# Side-chain replacements in a minibinder against ATP synthase subunit delta

A surface that mixes hydrophobic and charged side chains sets a binder two problems: it must cover the nonpolar groups while compensating any charges it takes out of water. The helical site considered here, on ATP synthase subunit delta from a Dehalococcoidia bacterium, presents leucine, isoleucine and tyrosine alongside arginine, lysine and glutamate. All structures and binding effects described below are computed, not measured in a laboratory.

Target sequence: MISTISARRYAQAIFQIAEENKNLDEWEKELRKLAEITKDREVLDLIDHPKVPFNLKADLIKEKLGTSNELILNLCYLLILKGRLKNADQIADEYGDLLDSLRGIKHAIVTTAVPINDAEKSKITSQLEKIAGKKVTVKLQVNPNIIGGMVARIEDTLIDGSVRNRLDLLRRNLVEASK

Starting binder sequence: NKEVEEALKFALEAVKKATPEEGEEIKLMVFSDLMDLVEEMDEEDGIEILKLAIKNYSIFKRAVEELKAQ

In silico complex, binder last:
Amino acid sequence: MISTISARRYAQAIFQIAEENKNLDEWEKELRKLAEITKDREVLDLIDHPKVPFNLKADLIKEKLGTSNELILNLCYLLILKGRLKNADQIADEYGDLLDSLRGIKHAIVTTAVPINDAEKSKITSQLEKIAGKKVTVKLQVNPNIIGGMVARIEDTLIDGSVRNRLDLLRRNLVEASK
Amino acid sequence: NKEVEEALKFALEAVKKATPEEGEEIKLMVFSDLMDLVEEMDEEDGIEILKLAIKNYSIFKRAVEELKAQ
């Protein structure tokens, strides 16, 4: 609960630094790499061990990450110091959302009653992009219990009733196509 | 934000005037207190504190190393 708010604020601070330094893609790459490093149980065990000196933790992360960017390393050291390195995945996800928003990429979750193939996913993506007026990344979910065969949600930059009408039309078209 | 930057610089100077043991404790308390406050502050202020901490972390580390060398 508290860590979720903190992860977003870390990502916002990082994003502003990355904008100022014009290296948004470098930060995304390194944050994703840090998140992958922290999935290694040996790394996490060492980082979380209270008797391991800070310098050893810092040296391990610096070696694993392999960057010479001083600000990226400073973030890593701060996260180690505050015991939040285990939250690197959440920070990277929040940063990615900010970057997608800057680039006009919307996130959509599409729930269907049955699995759909890649061709159907592409058709859904194209329809959602038409509705949103922007590029859309679609995540698929399957829930046999839904009524009508499909539910779609687009993240929160679309706030008018015409969006709902277009989603209803999309749902109807996809139900018809799957017959 | 000038006020947060000045507070960090003031805390670093206080560390230099303290005994080595007091200086390390003061640095840890300042960073811990600032980072604990991030979630309770206005969104804008919390973001500025995090930016300052990231940008100035090497100054903090250097000050600790200088105190240990004494």

The 70-residue binder meets the site mainly through its second and third helices. Each candidate is made from the running best and compared with it. Residues belong to the binder unless identified as the target's.

## Glutamate 43 to lysine

The glutamate 43 to lysine variant is predicted to bind about as well as the starting design, which remains the running best. Glu43, early in helix 3, hydrogen bonds to target Gln12, whereas lysine only grazes target Arg9 and Gln12. That hydrogen bond appears dispensable.

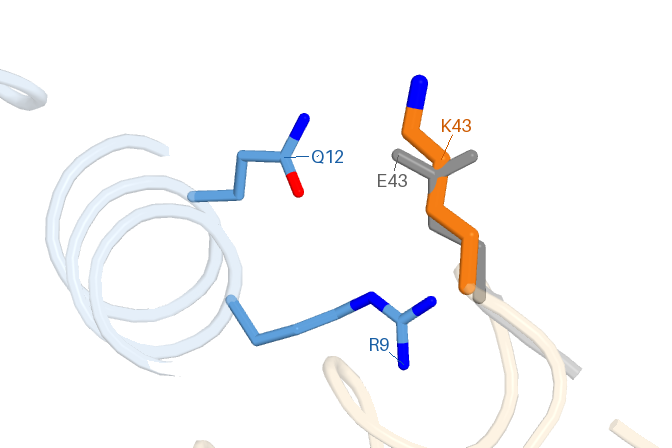
Glutamate 43 to lysine near target Arg9 and Gln12, with the old side chain gray, the new one orange and target residues blue. The close-ups each come from a single predicted structure, whose polar contacts are dashed; the text follows the consensus of the predictions, so the two can differ.

## Aspartate 33 to asparagine and glutamate 43 to aspartate

Should aspartate 33 become asparagine and glutamate 43 become aspartate, predicted recognition of the target improves greatly, and this candidate becomes the running best. Position 33, in helix 2, has no steady target contact either way. Asp43 trades the hydrogen bond to target Gln12 for a salt bridge with target Arg9. Elsewhere, Glu39 gains packing and a hydrogen bond with target Tyr10, and Met35 a backbone hydrogen bond with target Lys82. The shorter acid may suit the arginine, but neither replacement can be credited alone.

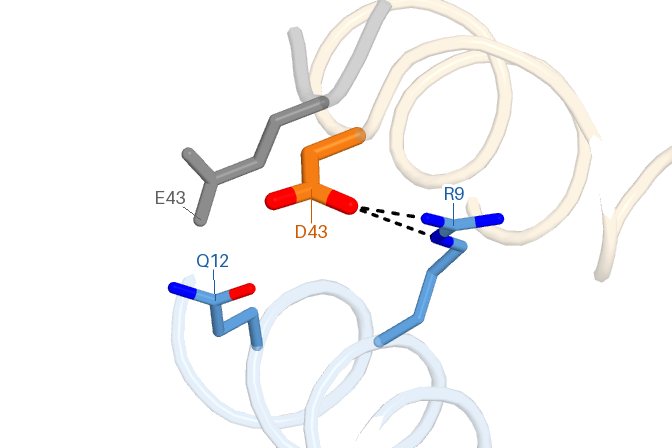
Glutamate 43 to aspartate, with target Arg9 and Gln12.

## Glutamate 66 to lysine

In a word, the prediction for glutamate 66 to lysine is worse. Neither residue at this helix 3 position touches the target steadily, so contacts do not explain the loss. Added positive charge may be unwelcome opposite the site's basic residues.

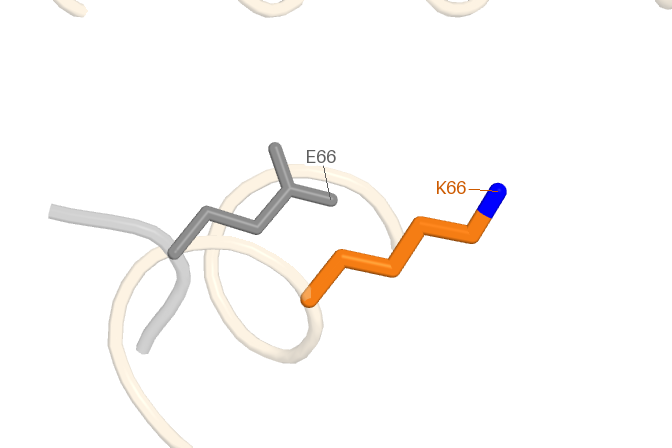
Glutamate 66 to lysine, with the old binder laid onto the new pose and no target residue close enough to draw.

## Glutamate 25 to lysine

Glutamate 25 to lysine merits attention because it greatly impairs predicted binding. This helix 2 position also lacks steady target contact, yet the interface shifts. Glu39 loses hydrogen bonds with target Arg9 and Tyr10, and Met35 its backbone bond with target Lys82. A salt bridge from Asp36 to that lysine and new packing on target Leu71 and Leu78 apparently do not compensate.

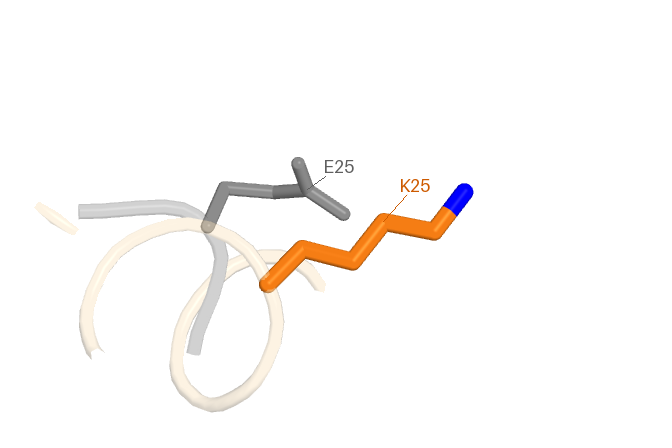
Glutamate 25 to lysine, with the old binder laid onto the new pose and no target residue within drawing range.

## Glutamate 48 to glycine

With glutamate 48 to glycine, predicted binding moves sharply downward. Glu48 only brushes target Gln16, but the glycine variant cannot be placed on the target with confidence. Glycine's flexibility may destabilize helix 3, although the uncertain structure leaves this a conjecture.

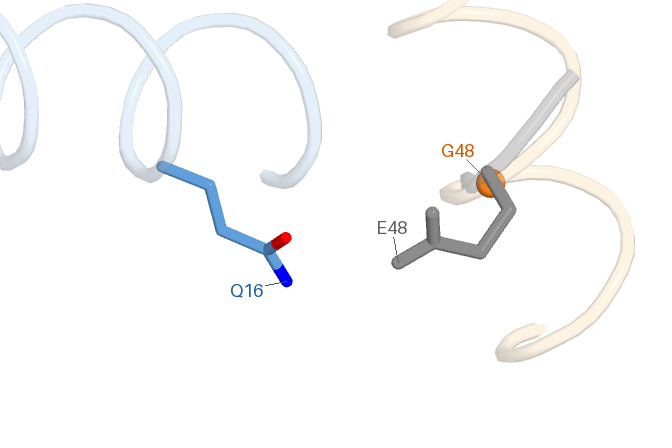
Glutamate 48 to glycine, with target Gln16.

## Glutamate 39 to tyrosine and isoleucine 54 to valine

The predicted effect of glutamate 39 to tyrosine with isoleucine 54 to valine is much weaker binding. Glu39, in helix 2, packs against target Ser6 and Tyr10, hydrogen bonds with Tyr10 and through backbone with Arg9, and pairs with the target's charged Arg84. Tyrosine hydrogen bonds to target Tyr10 and Arg84 but cannot form the salt bridge. Val54, in helix 3, keeps isoleucine's contacts with target Ile17, Asn74 and Leu75, so suspicion falls on position 39.

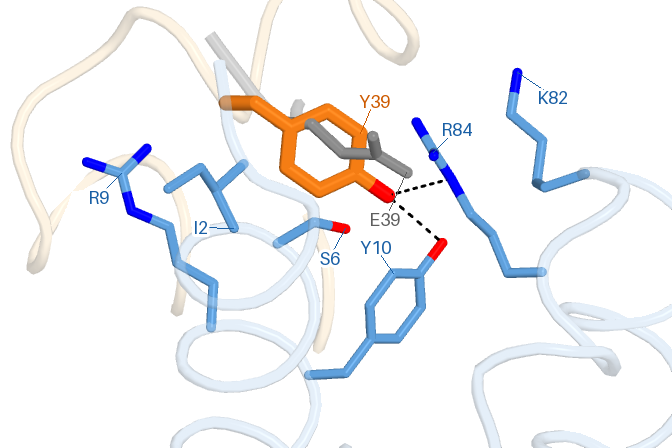
Glutamate 39 to tyrosine, with target Ser6, Arg9, Tyr10 and Arg84 among the residues drawn.

## Methionine 41 to glutamate and isoleucine 47 to valine

The variant combining methionine 41 to glutamate with isoleucine 47 to valine is predicted to bind far worse. Loop position 41 keeps its backbone hydrogen bond to target Arg9. Val47, in helix 3, still packs on target Gln12 and Ala13 and also meets Arg9. Met35 loses its backbone bond to target Lys82, and Glu39 its packing on target Ser6. These modest changes explain little; the binder's own packing may suffer from either replacement.

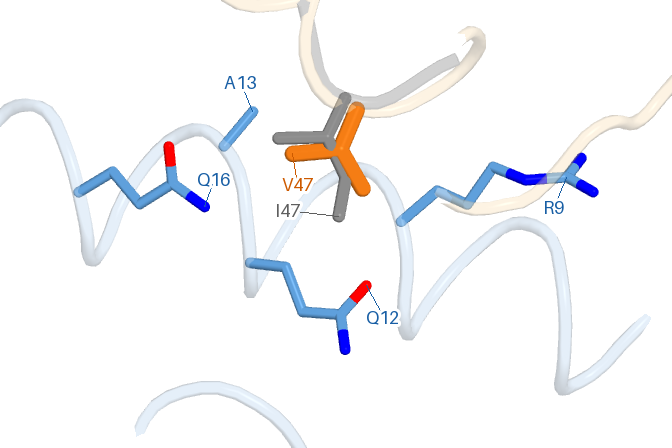
Isoleucine 47 to valine, with target Arg9, Gln12, Ala13 and Gln16.

## Methionine 35 to leucine

Should methionine 35 become leucine, predicted recognition deteriorates severely. Packing against target Lys82 replaces the backbone hydrogen bond to it, while Ala53 gains contact with target Leu78. Branched leucine may fit this part of helix 2 less readily than flexible methionine.

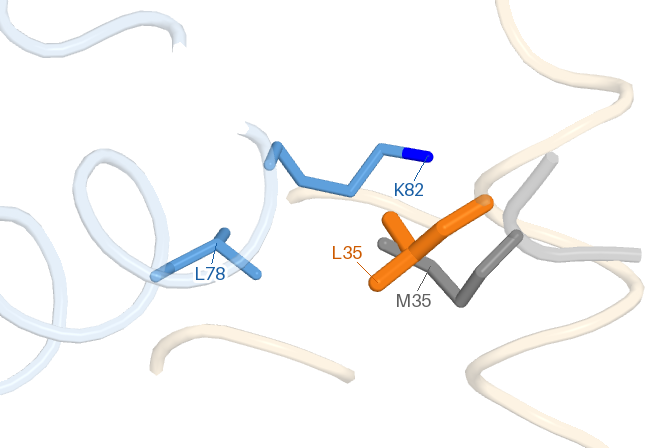
Methionine 35 to leucine, with target Leu78 and Lys82.

## Alanine 53 to proline and phenylalanine 60 to tyrosine

Alanine 53 to proline with phenylalanine 60 to tyrosine can be summed up as far worse in predicted binding. Pro53 packs on target Leu78, which alanine only skims, but Tyr60 gives up phenylalanine's packing on target Leu78, Leu81 and Lys82. Backbone hydrogen bonds from Met35 and Val38 to the target disappear, despite new salt bridges from Asp36 and Asp42. Proline may distort helix 3, or the hydroxyl may suit the leucines poorly; this candidate cannot separate the two.

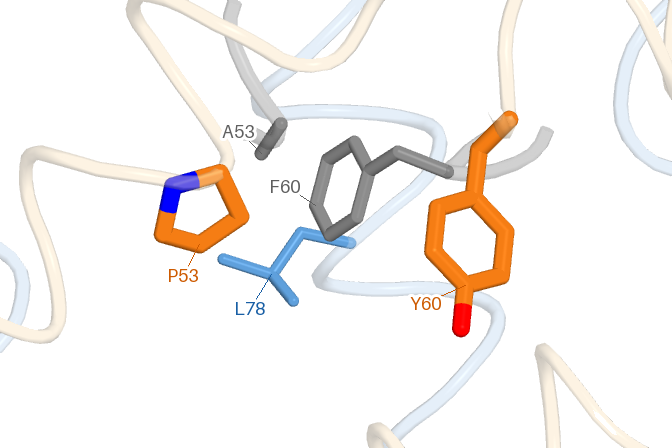
Alanine 53 to proline and phenylalanine 60 to tyrosine, with target Leu78 and the old binder laid onto the new pose.

## Glutamate 40 to aspartate

Glutamate 40 to aspartate merits attention because it impairs predicted binding. Both acids, at the end of helix 2, make only marginal contact with target Arg9, while distant Val64 loses its packing on target Leu81. Local contacts offer no explanation, though aspartate's lower helix propensity might contribute.

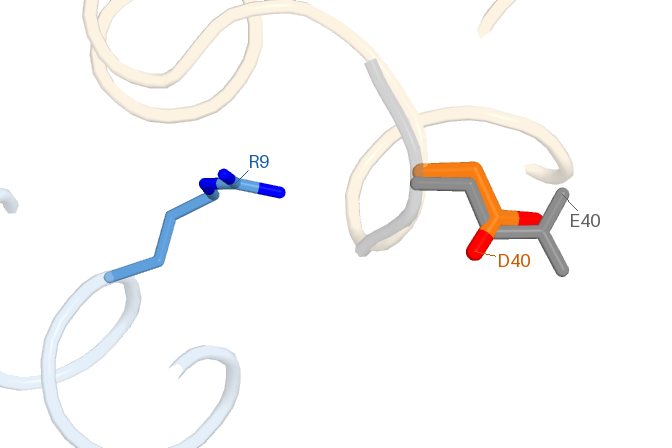
Glutamate 40 to aspartate, with target Arg9.

## Glutamate 39 to tyrosine

With glutamate 39 to tyrosine alone, predicted binding moves steeply downward. Here the ring merely grazes target Arg9 and Arg84, forfeiting glutamate's hydrogen bonds and salt bridge, and Met35 loses its backbone bond to target Lys82. Tyrosine thus suffices for a loss like that of the earlier pair, suggesting that this basic region favors a carboxylate.

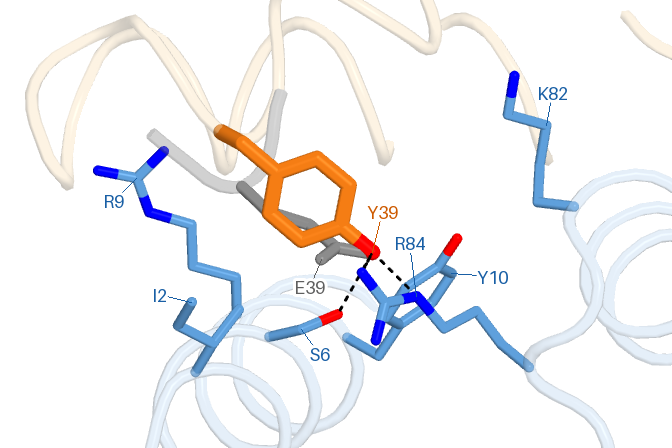
Glutamate 39 to tyrosine, with surrounding target residues including Arg9, Tyr10, Lys82 and Arg84.

## Valine 38 to alanine and glutamate 39 to alanine

The predicted effect of valine 38 to alanine with glutamate 39 to alanine is much weaker binding. Ala38 loses the backbone hydrogen bond to target Arg9, and Ala39 makes only a backbone bond with target Ser6. The salt bridges to target Arg84 and, from Asp43, to target Arg9 both vanish, although Ser32 and Met35 gain contacts. This fits a need for the acid at 39, but Val38 may matter too.

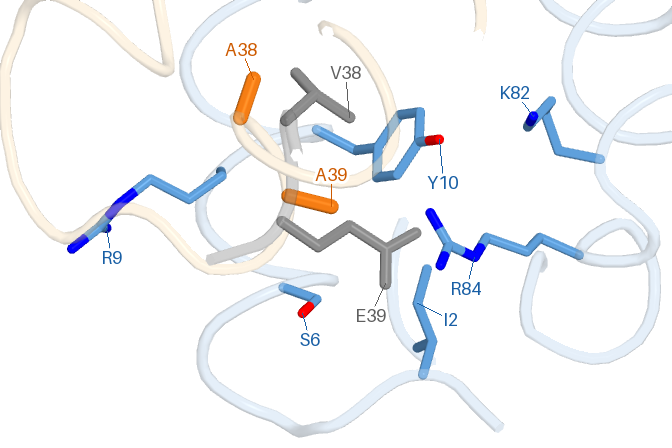
Valine 38 and glutamate 39 to alanine, with target Ser6, Arg9, Tyr10 and Arg84 among the residues drawn.

## Asparagine 56 to alanine

The asparagine 56 to alanine variant is predicted to bind far better and becomes the running best. Neither residue contacts the target steadily, but alanine favors helices and may stabilize helix 3. Leu28 now packs on target Phe54, Phe31 on target Leu78, and Met35 on target Tyr10. Some packing on target Ser6 and Arg9 is lost, as is the Met35 backbone bond to target Lys82, which is evidently not essential.

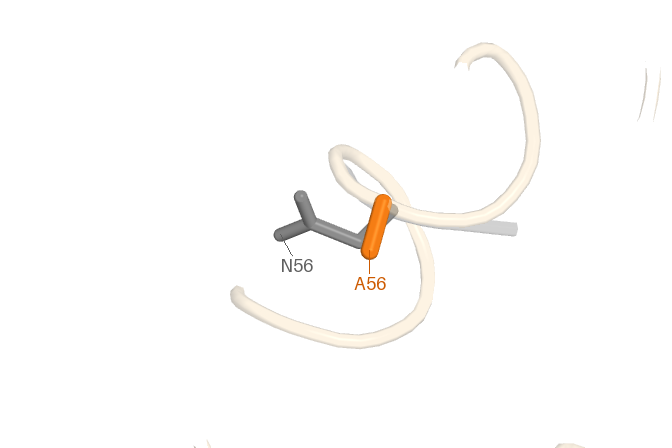
Asparagine 56 to alanine, with no target residue close enough to draw.

## Aspartate 43 to glutamate

Should aspartate 43 revert to glutamate, predicted recognition continues essentially unaltered. The salt bridge to target Arg9 gives way to glancing contact with target Arg8, Arg9 and Gln12. The bridge seems optional in this background, which cautions against crediting Asp43 alone for the earlier gain.

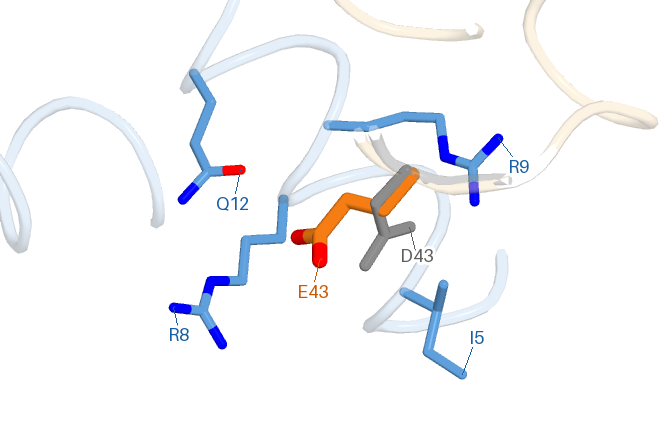
Aspartate 43 to glutamate, with target Ile5, Arg8, Arg9 and Gln12.

## Leucine 50 to methionine and isoleucine 54 to valine

In a word, the prediction for leucine 50 to methionine with isoleucine 54 to valine is neutral. Met50, in helix 3, preserves packing on target Tyr10 and Ala13. Val54 loses target Leu75 but retains Ile17, Leu71, Leu78 and the backbone bond to Asn74, while Val38 gains target Tyr10. This nonpolar surface seems to accept some variation in shape.

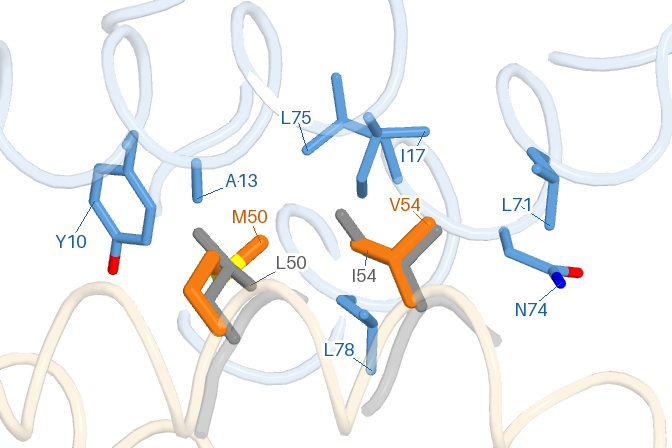
Leucine 50 to methionine and isoleucine 54 to valine, with target Tyr10, Ala13, Ile17, Leu71, Asn74, Leu75 and Leu78.

## Isoleucine 54 to valine and tyrosine 57 to phenylalanine

Isoleucine 54 to valine with tyrosine 57 to phenylalanine merits attention because it leaves predicted binding about the same. Val54 here keeps all of isoleucine's partners. Phe57, in helix 3, retains packing on target Asn74 and Tyr77 and adds target Phe54 and Leu78. The hydroxyl appears unnecessary, and the extra packing brings no net gain.

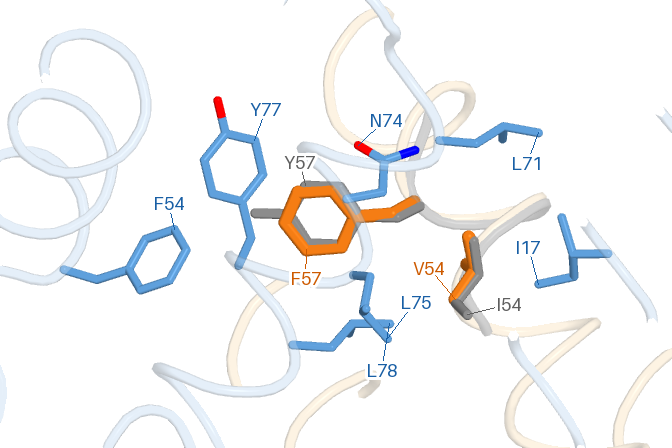
Isoleucine 54 to valine and tyrosine 57 to phenylalanine, with target Ile17, Phe54, Asn74, Tyr77 and Leu78 among the residues drawn.

## Aspartate 36 to glutamate

With aspartate 36 to glutamate, predicted binding moves in neither direction. Both acids reach from helix 2 to form a salt bridge with target Lys82, whose flexibility probably accommodates either length.

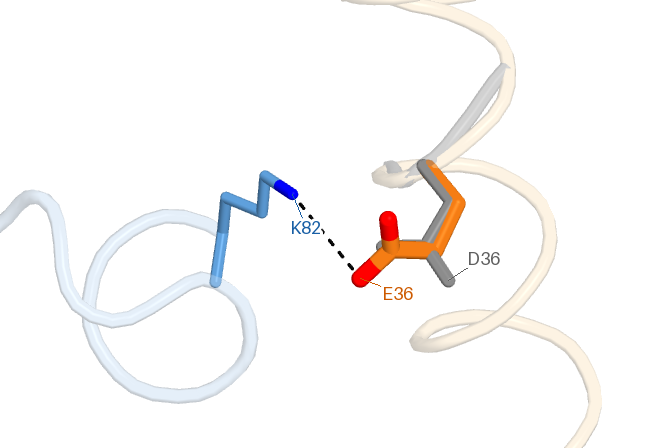
Aspartate 36 to glutamate, with target Lys82.

## Lysine 55 to arginine

The predicted effect of lysine 55 to arginine is binding that is neither stronger nor weaker. Both bases at this helix 3 position pair with target Glu20, so the shape of the charged group appears to matter little.

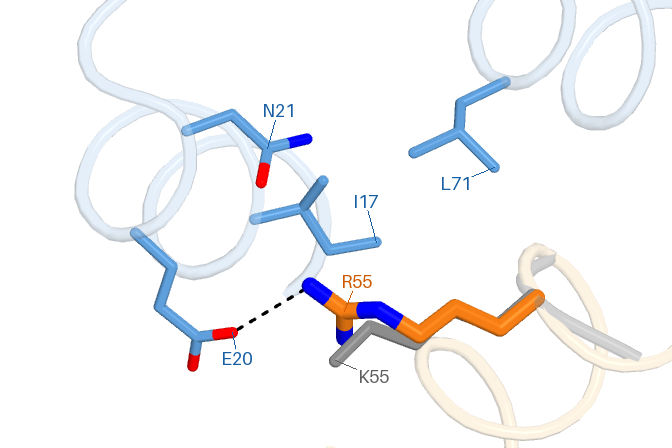
Lysine 55 to arginine, with target Ile17, Glu20, Asn21 and Leu71.

## The final design

The best design overall carries aspartate 33 to asparagine, glutamate 43 to aspartate and asparagine 56 to alanine. Its interface is modelled with confidence, and its predicted binding is far better than that of the start.

Final sequence: NKEVEEALKFALEAVKKATPEEGEEIKLMVFSNLMDLVEEMDDEDGIEILKLAIKAYSIFKRAVEELKAQ

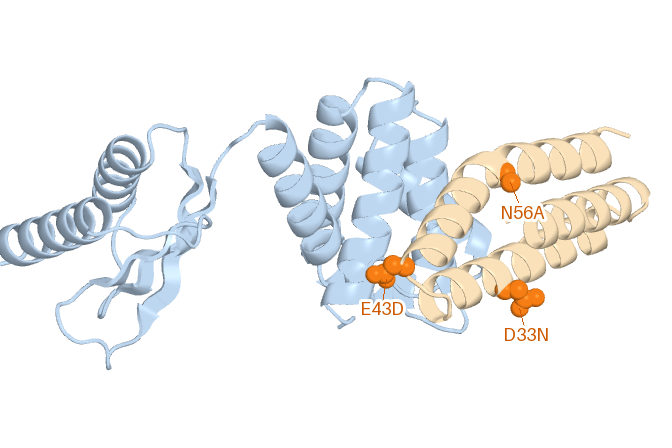
The final complex, with the target pale blue, the binder pale orange and the side chains that differ from the start as orange spheres.

## What the target asks of a binder

The predictions favor a hydrophobic center bordered by complementary charges. Leu28, Phe31, Met35, Ile47, Leu50, Ile54 and Tyr57 cover a target surface that includes Tyr10, Ala13, Ile17, Phe54, Tyr77 and Leu78. Methionine is preferred to leucine at 35, whereas valine at 54 is tolerated together with methionine at 50 or phenylalanine at 57.

At one border, Glu39 is favored for bonding with target Tyr10 and Arg84, either acid serves at 36 opposite target Lys82, and position 43 is permissive. Val38 and Met41 hold target Arg9 through backbone hydrogen bonds. At the other, Lys51 and either base at 55 meet target Glu20, while Ser58 and Arg62 engage target Glu70, though only position 55 is varied here.

Positions with little or no target contact also matter. The predictions favor alanine at 56 and disfavor glycine at 48, aspartate at 40, and lysine at 25 or 66. They also argue against removing the acid at 39, and against pairing Glu41 with Val47 or Pro53 with Tyr60.